The target is a HEAT repeat domain-containing protein from Flavobacterium.

Target sequence: MKCFKVFCVLILFAFINCKKKTENFVPTTKLDVILKKDDLSKAYYDFRIENPYLSYLLKDRASFEKFINNIRTEDMLLLTECENPMVRCFAFKALIQQNYPKIREILSRHKFDNQDVEYFSGRCIKMKISVKDYMLQQLSPYSENKYSFNKAQYKHIQNEFWKN

Starting minibinder sequence: MRLEDLDDEDRKEVVLFALSILLEMRKAGESIDEDLVEEVIEAYKEGDYKKAYEAAIEAMRRALS

A model of the two together, with the target as the first chain:
């Protein structure tokens, strides 16, 4: 009788702990629940299979081009300060393609942005780069954008960024 | 090309891209307004892709403000 009561309590405690772990482990956001349930969830999932990383979209995908042509510059500026480092890189590239005239000021604000992102080099090789180095690369002399540095300027800025 | 100049398939794609941004923001710990996310979902299902897009952008703005 006593061993059975102790055994039942242990089983009940285990079930309660499993339930609590599951509930505490999975965030209770409506976004996660809604995206798992229906026709939008399938459309979103199919889109994510074709675009598994935001960094993959940075390779001039058609979806990237459509999105940046339809978002306001002020909204992209907000995204350069997002906590997600990949979103900061994405917003920076989008601002360059929108010909944002103060893009070098954005670069300067991120000169200590040492957080790493993963990206594809174009041969399906995954590589790591810091946000600051990614942003600087987008303004290299070999880039084809209006605000890129010349070789002398680029060398100088690289040295300044690499001191940190 | 503005959103109103796109066909419905391209508009859907723009909305799905905006949702991808929101999910990446949430994954990094940003607080996302879930009522706005519900508005995105509802408008998308109704075929109102401009409304869905604007709600997604507003959710991004509020998370960053």
């Amino acid at each position: 009788m006593k061993c059975f009561k102790v055994f039942c309590v242990l089983i009940l405690f285990a079930f309660i702990n499993c339930k609590k772990k599951t509930e505490n482990f999975v965030p209770t956001t409506k976004l996660d629940v809604i995206l798992k349930k229906d026709d939008l969830s399938k459309a979103y999932y199919d889109f994510r299979i074709e675009n598994p990383y935001l960094s993959y979209l940075l390779k001039d995908r058609a979806s990237f081009e459509k999105f940046i042509n339809n978002i306001r510059t002020e909204d992209m500026l907000l995204l350069t300060e997002c906590e997600n480092p990949m979103v900061r890189c994405f917003a920076f590239k989008a601002l360059i393609q929108q010909n944002y005239p103060k893009i070098r000021e954005i670069l300067s604000r991120h000169k200590f942005d040492n957080q790493d992102v993963e990206y594809f080099s174009g041969r399906c090789i995954k590589m790591k780069i810091s946000v600051k180095d990614y942003m600087l690369q987008q303004l290299s002399p070999y880039s084809e954008n209006k605000y890129s540095f010349n070789k002398a300027q680029y060398k100088h800025i690289q040295n300044e960024f690499w001191k940190n | 090309m503005r959103l109103e100049d796109l066909d419905d398939e391209d508009r859907k794609e723009v909305v799905l891209f905006a949702l991808s941004i929101l999910l990446e923001m949430r994954k990094a710990g940003e607080s996302i307004d879930e009522d706005l996310v519900e508005e995105v979902i509802e408008a998308y299902k109704e075929g109102d892709y401009k409304k869905a897009y604007e709600a997604a952008i507003e959710a991004m703005r509020r998370a960053l403000s």

All structures and binding effects described here are predicted by computation, and none has been measured.

## Variant 1: Leu6His + Leu64Ser

Leu6His + Leu64Ser is predicted to be neutral. Binder Leu6, in a loop, only grazes target Asn70, and histidine finds no steady partner. In helix 3, Leu64 packs against target Leu78, Leu79 and Cys82, whereas serine lies against target Glu83 in a shifted pose. Binder Leu3 loses target Asn70, but binder Asp10 and Val14 now pack against it, which may offset the losses. The starting design remains the parent sequence.

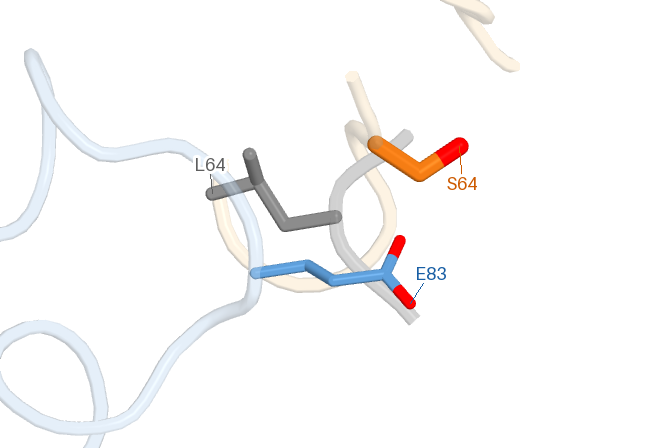
Leu64Ser near target Glu83, with the parent overlaid on the new pose; the old side chain is gray, the new one orange and target residues blue. Each close-up shows one of several predicted models, with close polar atoms joined by dashes; some don't hold up in repeat predictions, and the text doesn't count them.

## Variant 2: Arg2Leu

Arg2Leu is predicted to impair binding severely. Binder Arg2, in the N-terminal loop, makes only marginal contact with target Asn70, yet the leucine variant has no reliable docked position. The contacts do not explain so large an effect. The substitution is dropped.

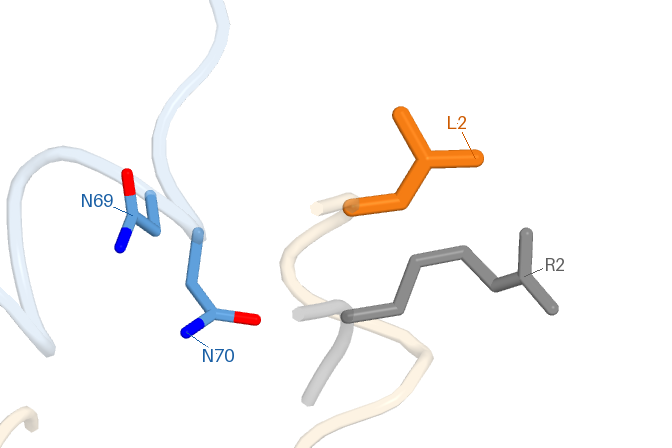
Arg2Leu overlaid on the parent's pose, near target Asn69 and Asn70.

## Variant 3: Glu13Gly

Glu13Gly is predicted to leave binding essentially unchanged. In helix 1, binder Glu13 hydrogen-bonds to target Ser63 and forms a salt bridge with target Lys66. Glycine keeps neither interaction, while binder Ile41 gains packing against target Leu35. These polar contacts appear dispensable, perhaps because water competes for them. The parent sequence is kept.

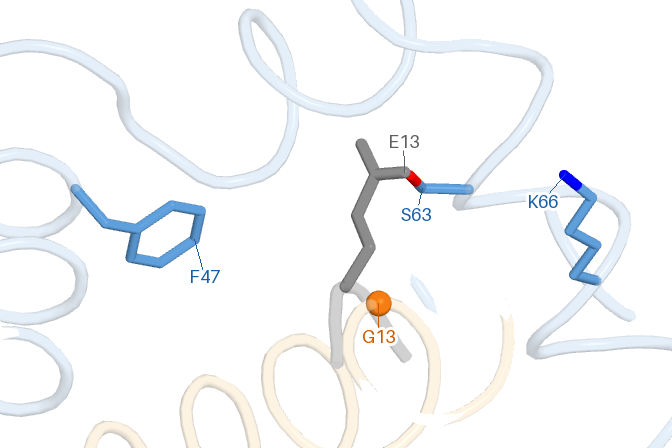
Glu13Gly with target Phe47, Ser63 and Lys66.

## Variant 4: Glu24Ser

Glu24Ser is predicted to be strongly deleterious. Binder Glu24, in helix 1, hydrogen-bonds to target Asn84, including through the backbone. With serine, the binder cannot be placed with confidence. The short side chain may leave too much space unfilled at this site, and it is not adopted.

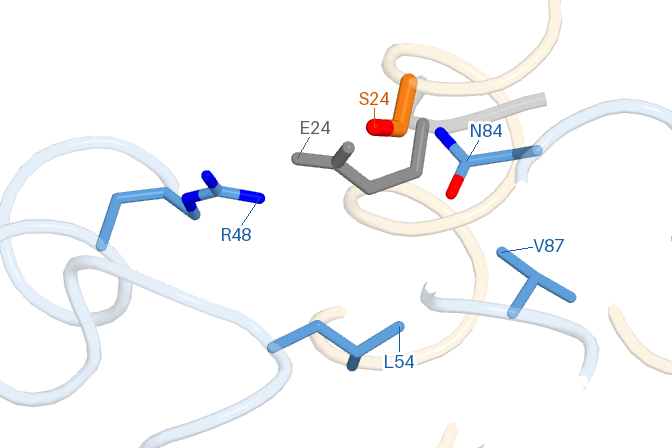
Glu24Ser overlaid on the parent's pose, with target Arg48, Leu54, Asn84 and Val87.

## Variant 5: Glu24Leu

Glu24Leu is predicted to improve binding greatly. Leucine gives up the glutamate's side-chain hydrogen bond to target Asn84 but keeps the backbone one, and it adds packing against target Ile49 and Val87. Elsewhere, binder Ile41 gains contact with target Leu35, and binder Glu13 stops packing against target Ser63. Leucine probably suits the site because it covers nonpolar surface without burying a charge. This variant becomes the parent sequence.

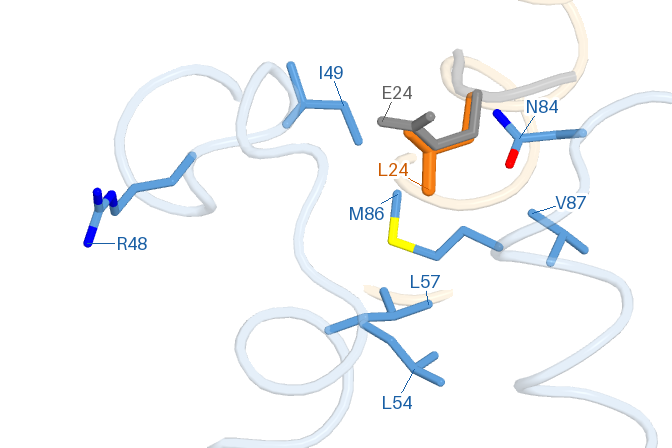
Glu24Leu among target residues including Ile49, Asn84 and Val87.

## Variant 6: Ile21Met + Ala28Tyr + Glu34Met

Ile21Met + Ala28Tyr + Glu34Met is predicted to be highly deleterious. In helix 1, binder Ile21 sits against target Phe67, Leu79, Val87 and Phe90, and Ala28 against target Glu83 and Asn84. Binder Glu34, in helix 2, only brushes target Thr29 and Leu31. No dependable pose emerges for the variant. Methionine may fit the hydrophobic cluster poorly, or tyrosine may crowd the alanine's site, but the effects cannot be separated. None is retained.

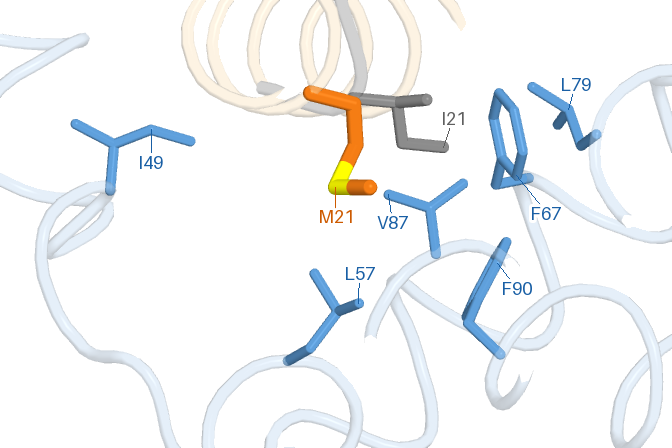
Ile21Met overlaid on the parent's pose, with target residues including Phe67, Leu79, Val87 and Phe90.

## Variant 7: Leu16Phe + Arg61Tyr

Leu16Phe + Arg61Tyr is predicted to impair binding sharply. Binder Leu16, in helix 1, packs against target Ala43. Binder Arg61, in helix 3, forms a salt bridge with target Asp75, although it also lies near the like-charged target Arg72. The variant docks without confidence, which could reflect added bulk at position 16, the missing charge at 61, or both. The parent sequence stands.

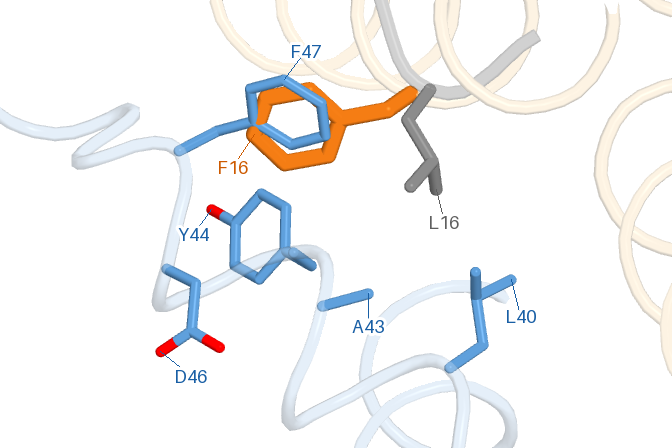
Leu16Phe overlaid on the parent's pose, with target residues including Leu40, Ala43, Tyr44 and Phe47.

## Variant 8: Lys27Glu + Ser31Lys + Glu34Val

Lys27Glu + Ser31Lys + Glu34Val is predicted to be deleterious. Binder Lys27 in helix 1 and Ser31 in the following loop have no steady target contacts; Glu27 just reaches target Phe25, and Lys31 remains free. Binder Val34 packs against target Thr28 and Lys30, more contact than the glutamate makes. However, binder Leu23 loses its packing on target Leu31, and binder Arg26 its hydrogen bond to target Thr29. These losses may outweigh the gains, and the set is discarded.

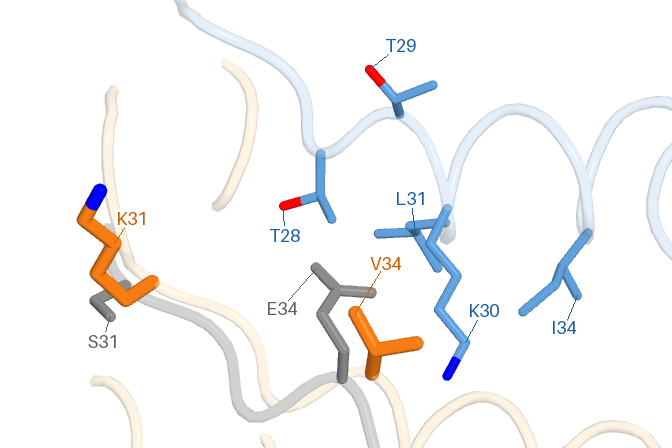
Glu34Val and Ser31Lys near target Thr28, Thr29, Lys30, Leu31 and Ile34.

## Variant 9: Leu16Phe

Leu16Phe alone is predicted to be strongly deleterious. The parent's leucine rests on target Ala43, and with phenylalanine there is again no credible pose, suggesting that the rigid ring does not fit. This substitution is enough to account for variant 7, so the effect of Arg61Tyr remains unknown. Leu16 stays.

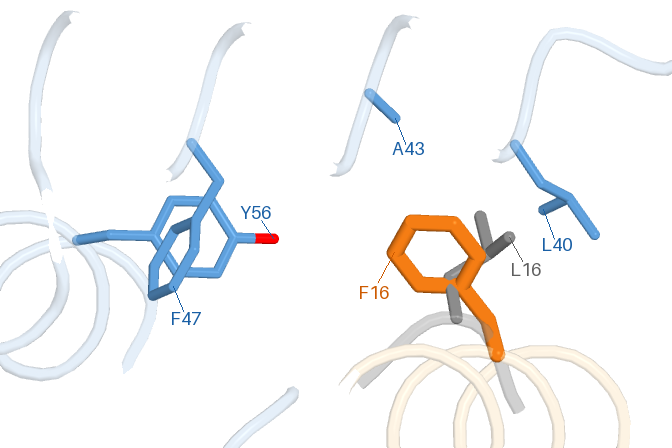
Leu16Phe with target Leu40, Ala43, Phe47 and Tyr56.

## Variant 10: Leu24Ser + Glu34Ser

Leu24Ser + Glu34Ser is predicted to impair binding substantially. Binder Ser24 keeps the backbone hydrogen bond to target Asn84 but loses the leucine's packing against target Ile49 and Val87. Binder Ser34 loses a faint contact, and binder Ala28 no longer packs on target Glu83. Together with variants 4 and 5, this points to position 24 as the likelier cause: the backbone bond does not seem to suffice. Neither serine is kept.

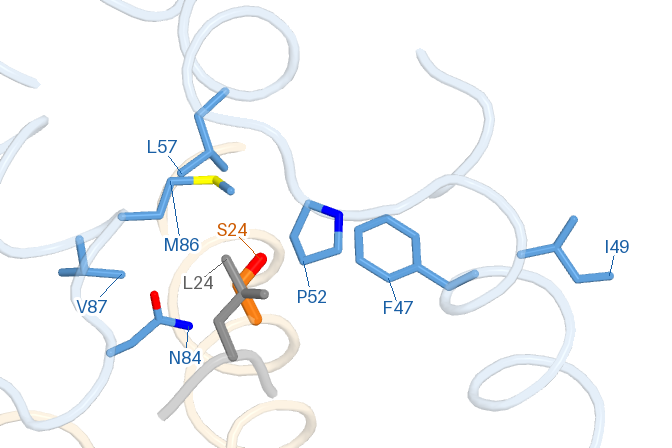
Leu24Ser among target residues including Ile49, Asn84 and Val87.

## Variant 11: Arg2Tyr + Lys27Tyr

For Arg2Tyr + Lys27Tyr, the predicted effect is deleterious. Binder Tyr2 skims target Asn70 just as arginine does, and Tyr27, like the lysine, has no stable partner. The contacts offer no explanation, although both substitutions remove a positive charge without adding packing. The parent sequence is unchanged.

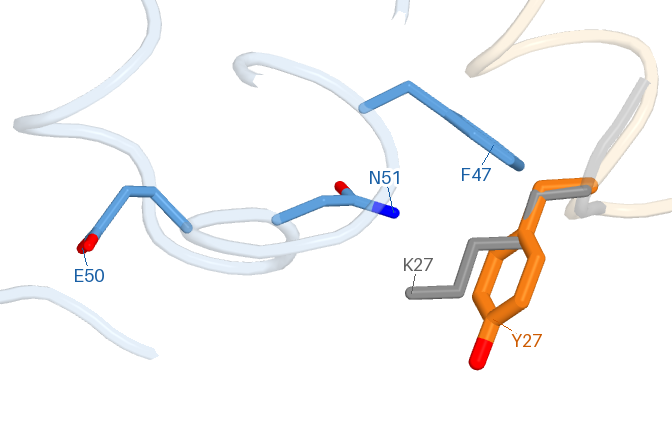
Lys27Tyr with target Phe47, Glu50 and Asn51.

## Variant 12: Leu3Ala + Arg61Leu

Leu3Ala + Arg61Leu is predicted to be severely deleterious. In the parent, binder Leu3 makes a backbone hydrogen bond to target Asn70, and binder Arg61 pairs with target Asp75. The variant's placement is uncertain. Leucine cannot form the salt bridge, and alanine might loosen the N-terminal loop, but neither effect is isolated. Both substitutions are dropped.

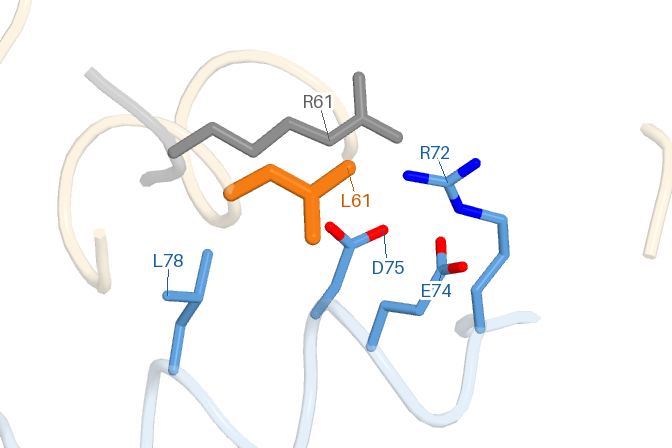
Arg61Leu overlaid on the parent's pose, with target Arg72, Glu74, Asp75 and Leu78.

## Variant 13: Leu3Ser + Leu23Ile

Leu3Ser + Leu23Ile is predicted to impair binding heavily. Binder Leu3 bonds to target Asn70 through the backbone, while Leu23, in helix 1, packs against target Leu31, Leu35, Tyr44 and Ile49. The variant yields no trustworthy pose. Isoleucine branches closer to the backbone and may fit this patch badly, though a smaller residue at position 3 is also shared with variant 12. Both leucines are retained.

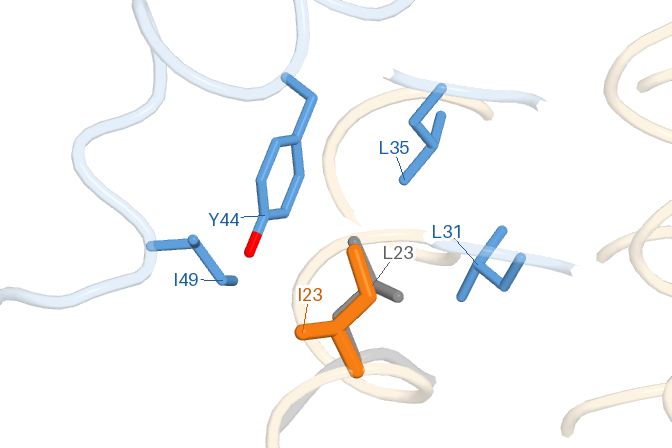
Leu23Ile overlaid on the parent's pose, with target Leu31, Leu35, Tyr44 and Ile49.

## Variant 14: Phe17Ile + Ser20Thr + Glu42Gln

Phe17Ile + Ser20Thr + Glu42Gln is predicted to be beneficial. In helix 1, binder Phe17 packs against target Leu57, Ser63, Phe64, Phe67 and Phe90, of which isoleucine keeps only Phe67. Binder Ser20 lightly touches target Phe47 and Ile49, whereas threonine packs against target Tyr53. Position 42, in helix 2, has no steady contact before or after. Binder Glu13 loses its salt bridge to target Lys66, and binder Arg26 its contacts with target Thr29 and Leu31.

Threonine's extra methyl group may help, but with so much contact lost, the gain is not readily explained or assigned to one substitution. All three enter the parent sequence.

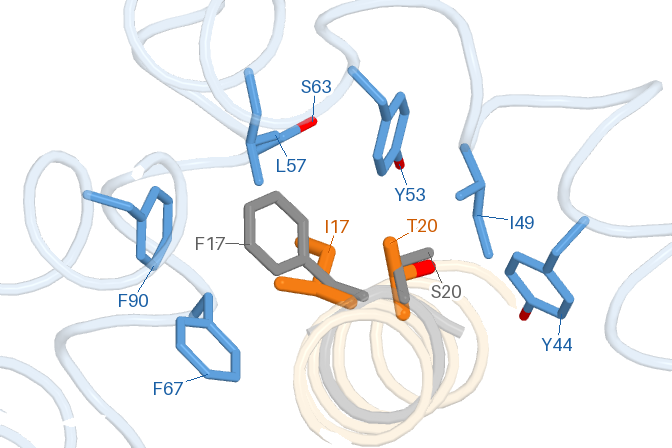
Phe17Ile and Ser20Thr with target residues including Tyr53, Leu57, Phe67 and Phe90.

## Variant 15: Ser31Lys + Tyr53Phe

Ser31Lys + Tyr53Phe is predicted to improve binding. Binder position 31 stays without a steady target contact. In helix 3, binder Tyr53 packs against target Phe67 and Asn70 and hydrogen-bonds to the Asn70 backbone; phenylalanine keeps the packing without the bond. Binder Leu16 also gains contact with target Leu40. The ring thus seems to matter more than its hydroxyl, although a contribution from the lysine cannot be excluded. Both substitutions are carried forward.

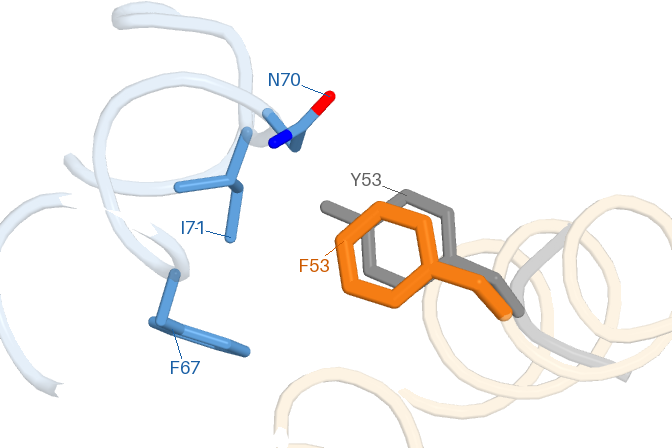
Tyr53Phe with target Phe67, Asn70 and Ile71.

## Variant 16: Met60Leu

Met60Leu is predicted to be strongly deleterious. Binder Met60, in helix 3, packs against target Leu79, and the leucine variant has no well-supported pose. Both residues are hydrophobic, so the site may need methionine's longer, unbranched and flexible shape. The parent sequence is kept.

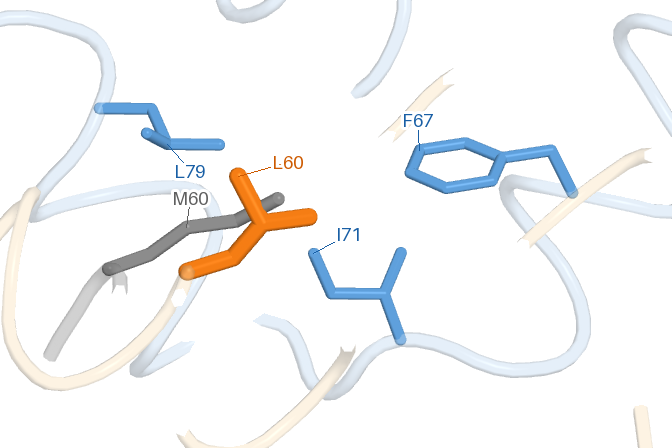
Met60Leu overlaid on the parent's pose, with target Phe67, Ile71 and Leu79.

## Final design and target preferences

The best design is variant 15, which carries Phe17Ile + Ser20Thr + Glu24Leu + Ser31Lys + Glu42Gln + Tyr53Phe. It has a confidently modelled interface and is predicted to bind far better than the starting design.

Final sequence: MRLEDLDDEDRKEVVLIALTILLLMRKAGEKIDEDLVEEVIQAYKEGDYKKAFEAAIEAMRRALS

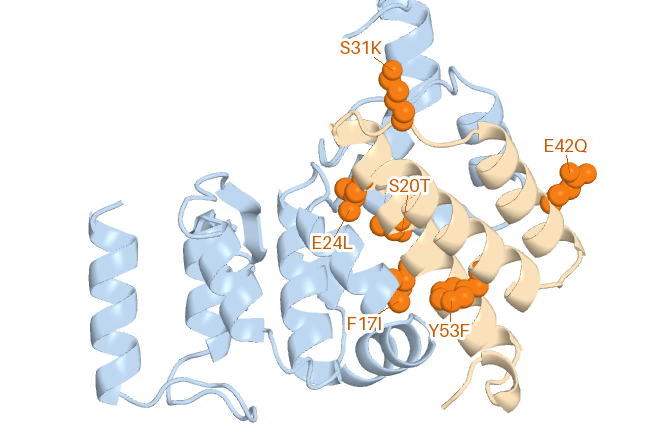
The final complex, with the target in pale blue, the binder in pale orange and side chains that differ from the start as orange spheres.

The predictions favor hydrophobic side chains of closely matched shape. The clearest case is binder Leu24, which in the final design packs against target Pro52, Leu57 and Val87 and keeps its backbone bond to target Asn84. Single substitutions also support binder Leu16, beside target Leu40, and Met60, against target Leu79. Binder Ile17, Ile21 and Phe53 gather around target Phe67, with Ile21 also reaching target Val87 and Phe90, although these choices are tested only in combinations.

Salt bridges accompany this packing: binder Asp10, Glu38, Lys45 and Arg61 pair with target Lys66, Lys30, Asp38 and Asp75, respectively. Their individual value is unresolved, and the polar contacts of binder Glu13 appear optional.

The predictions disfavor serine at binder position 24, phenylalanine at 16, leucine at 60 and, for reasons the contacts do not reveal, leucine at 2. More tentatively, they favor leaving binder Leu3, Leu23, Ala28 and Arg61 unchanged.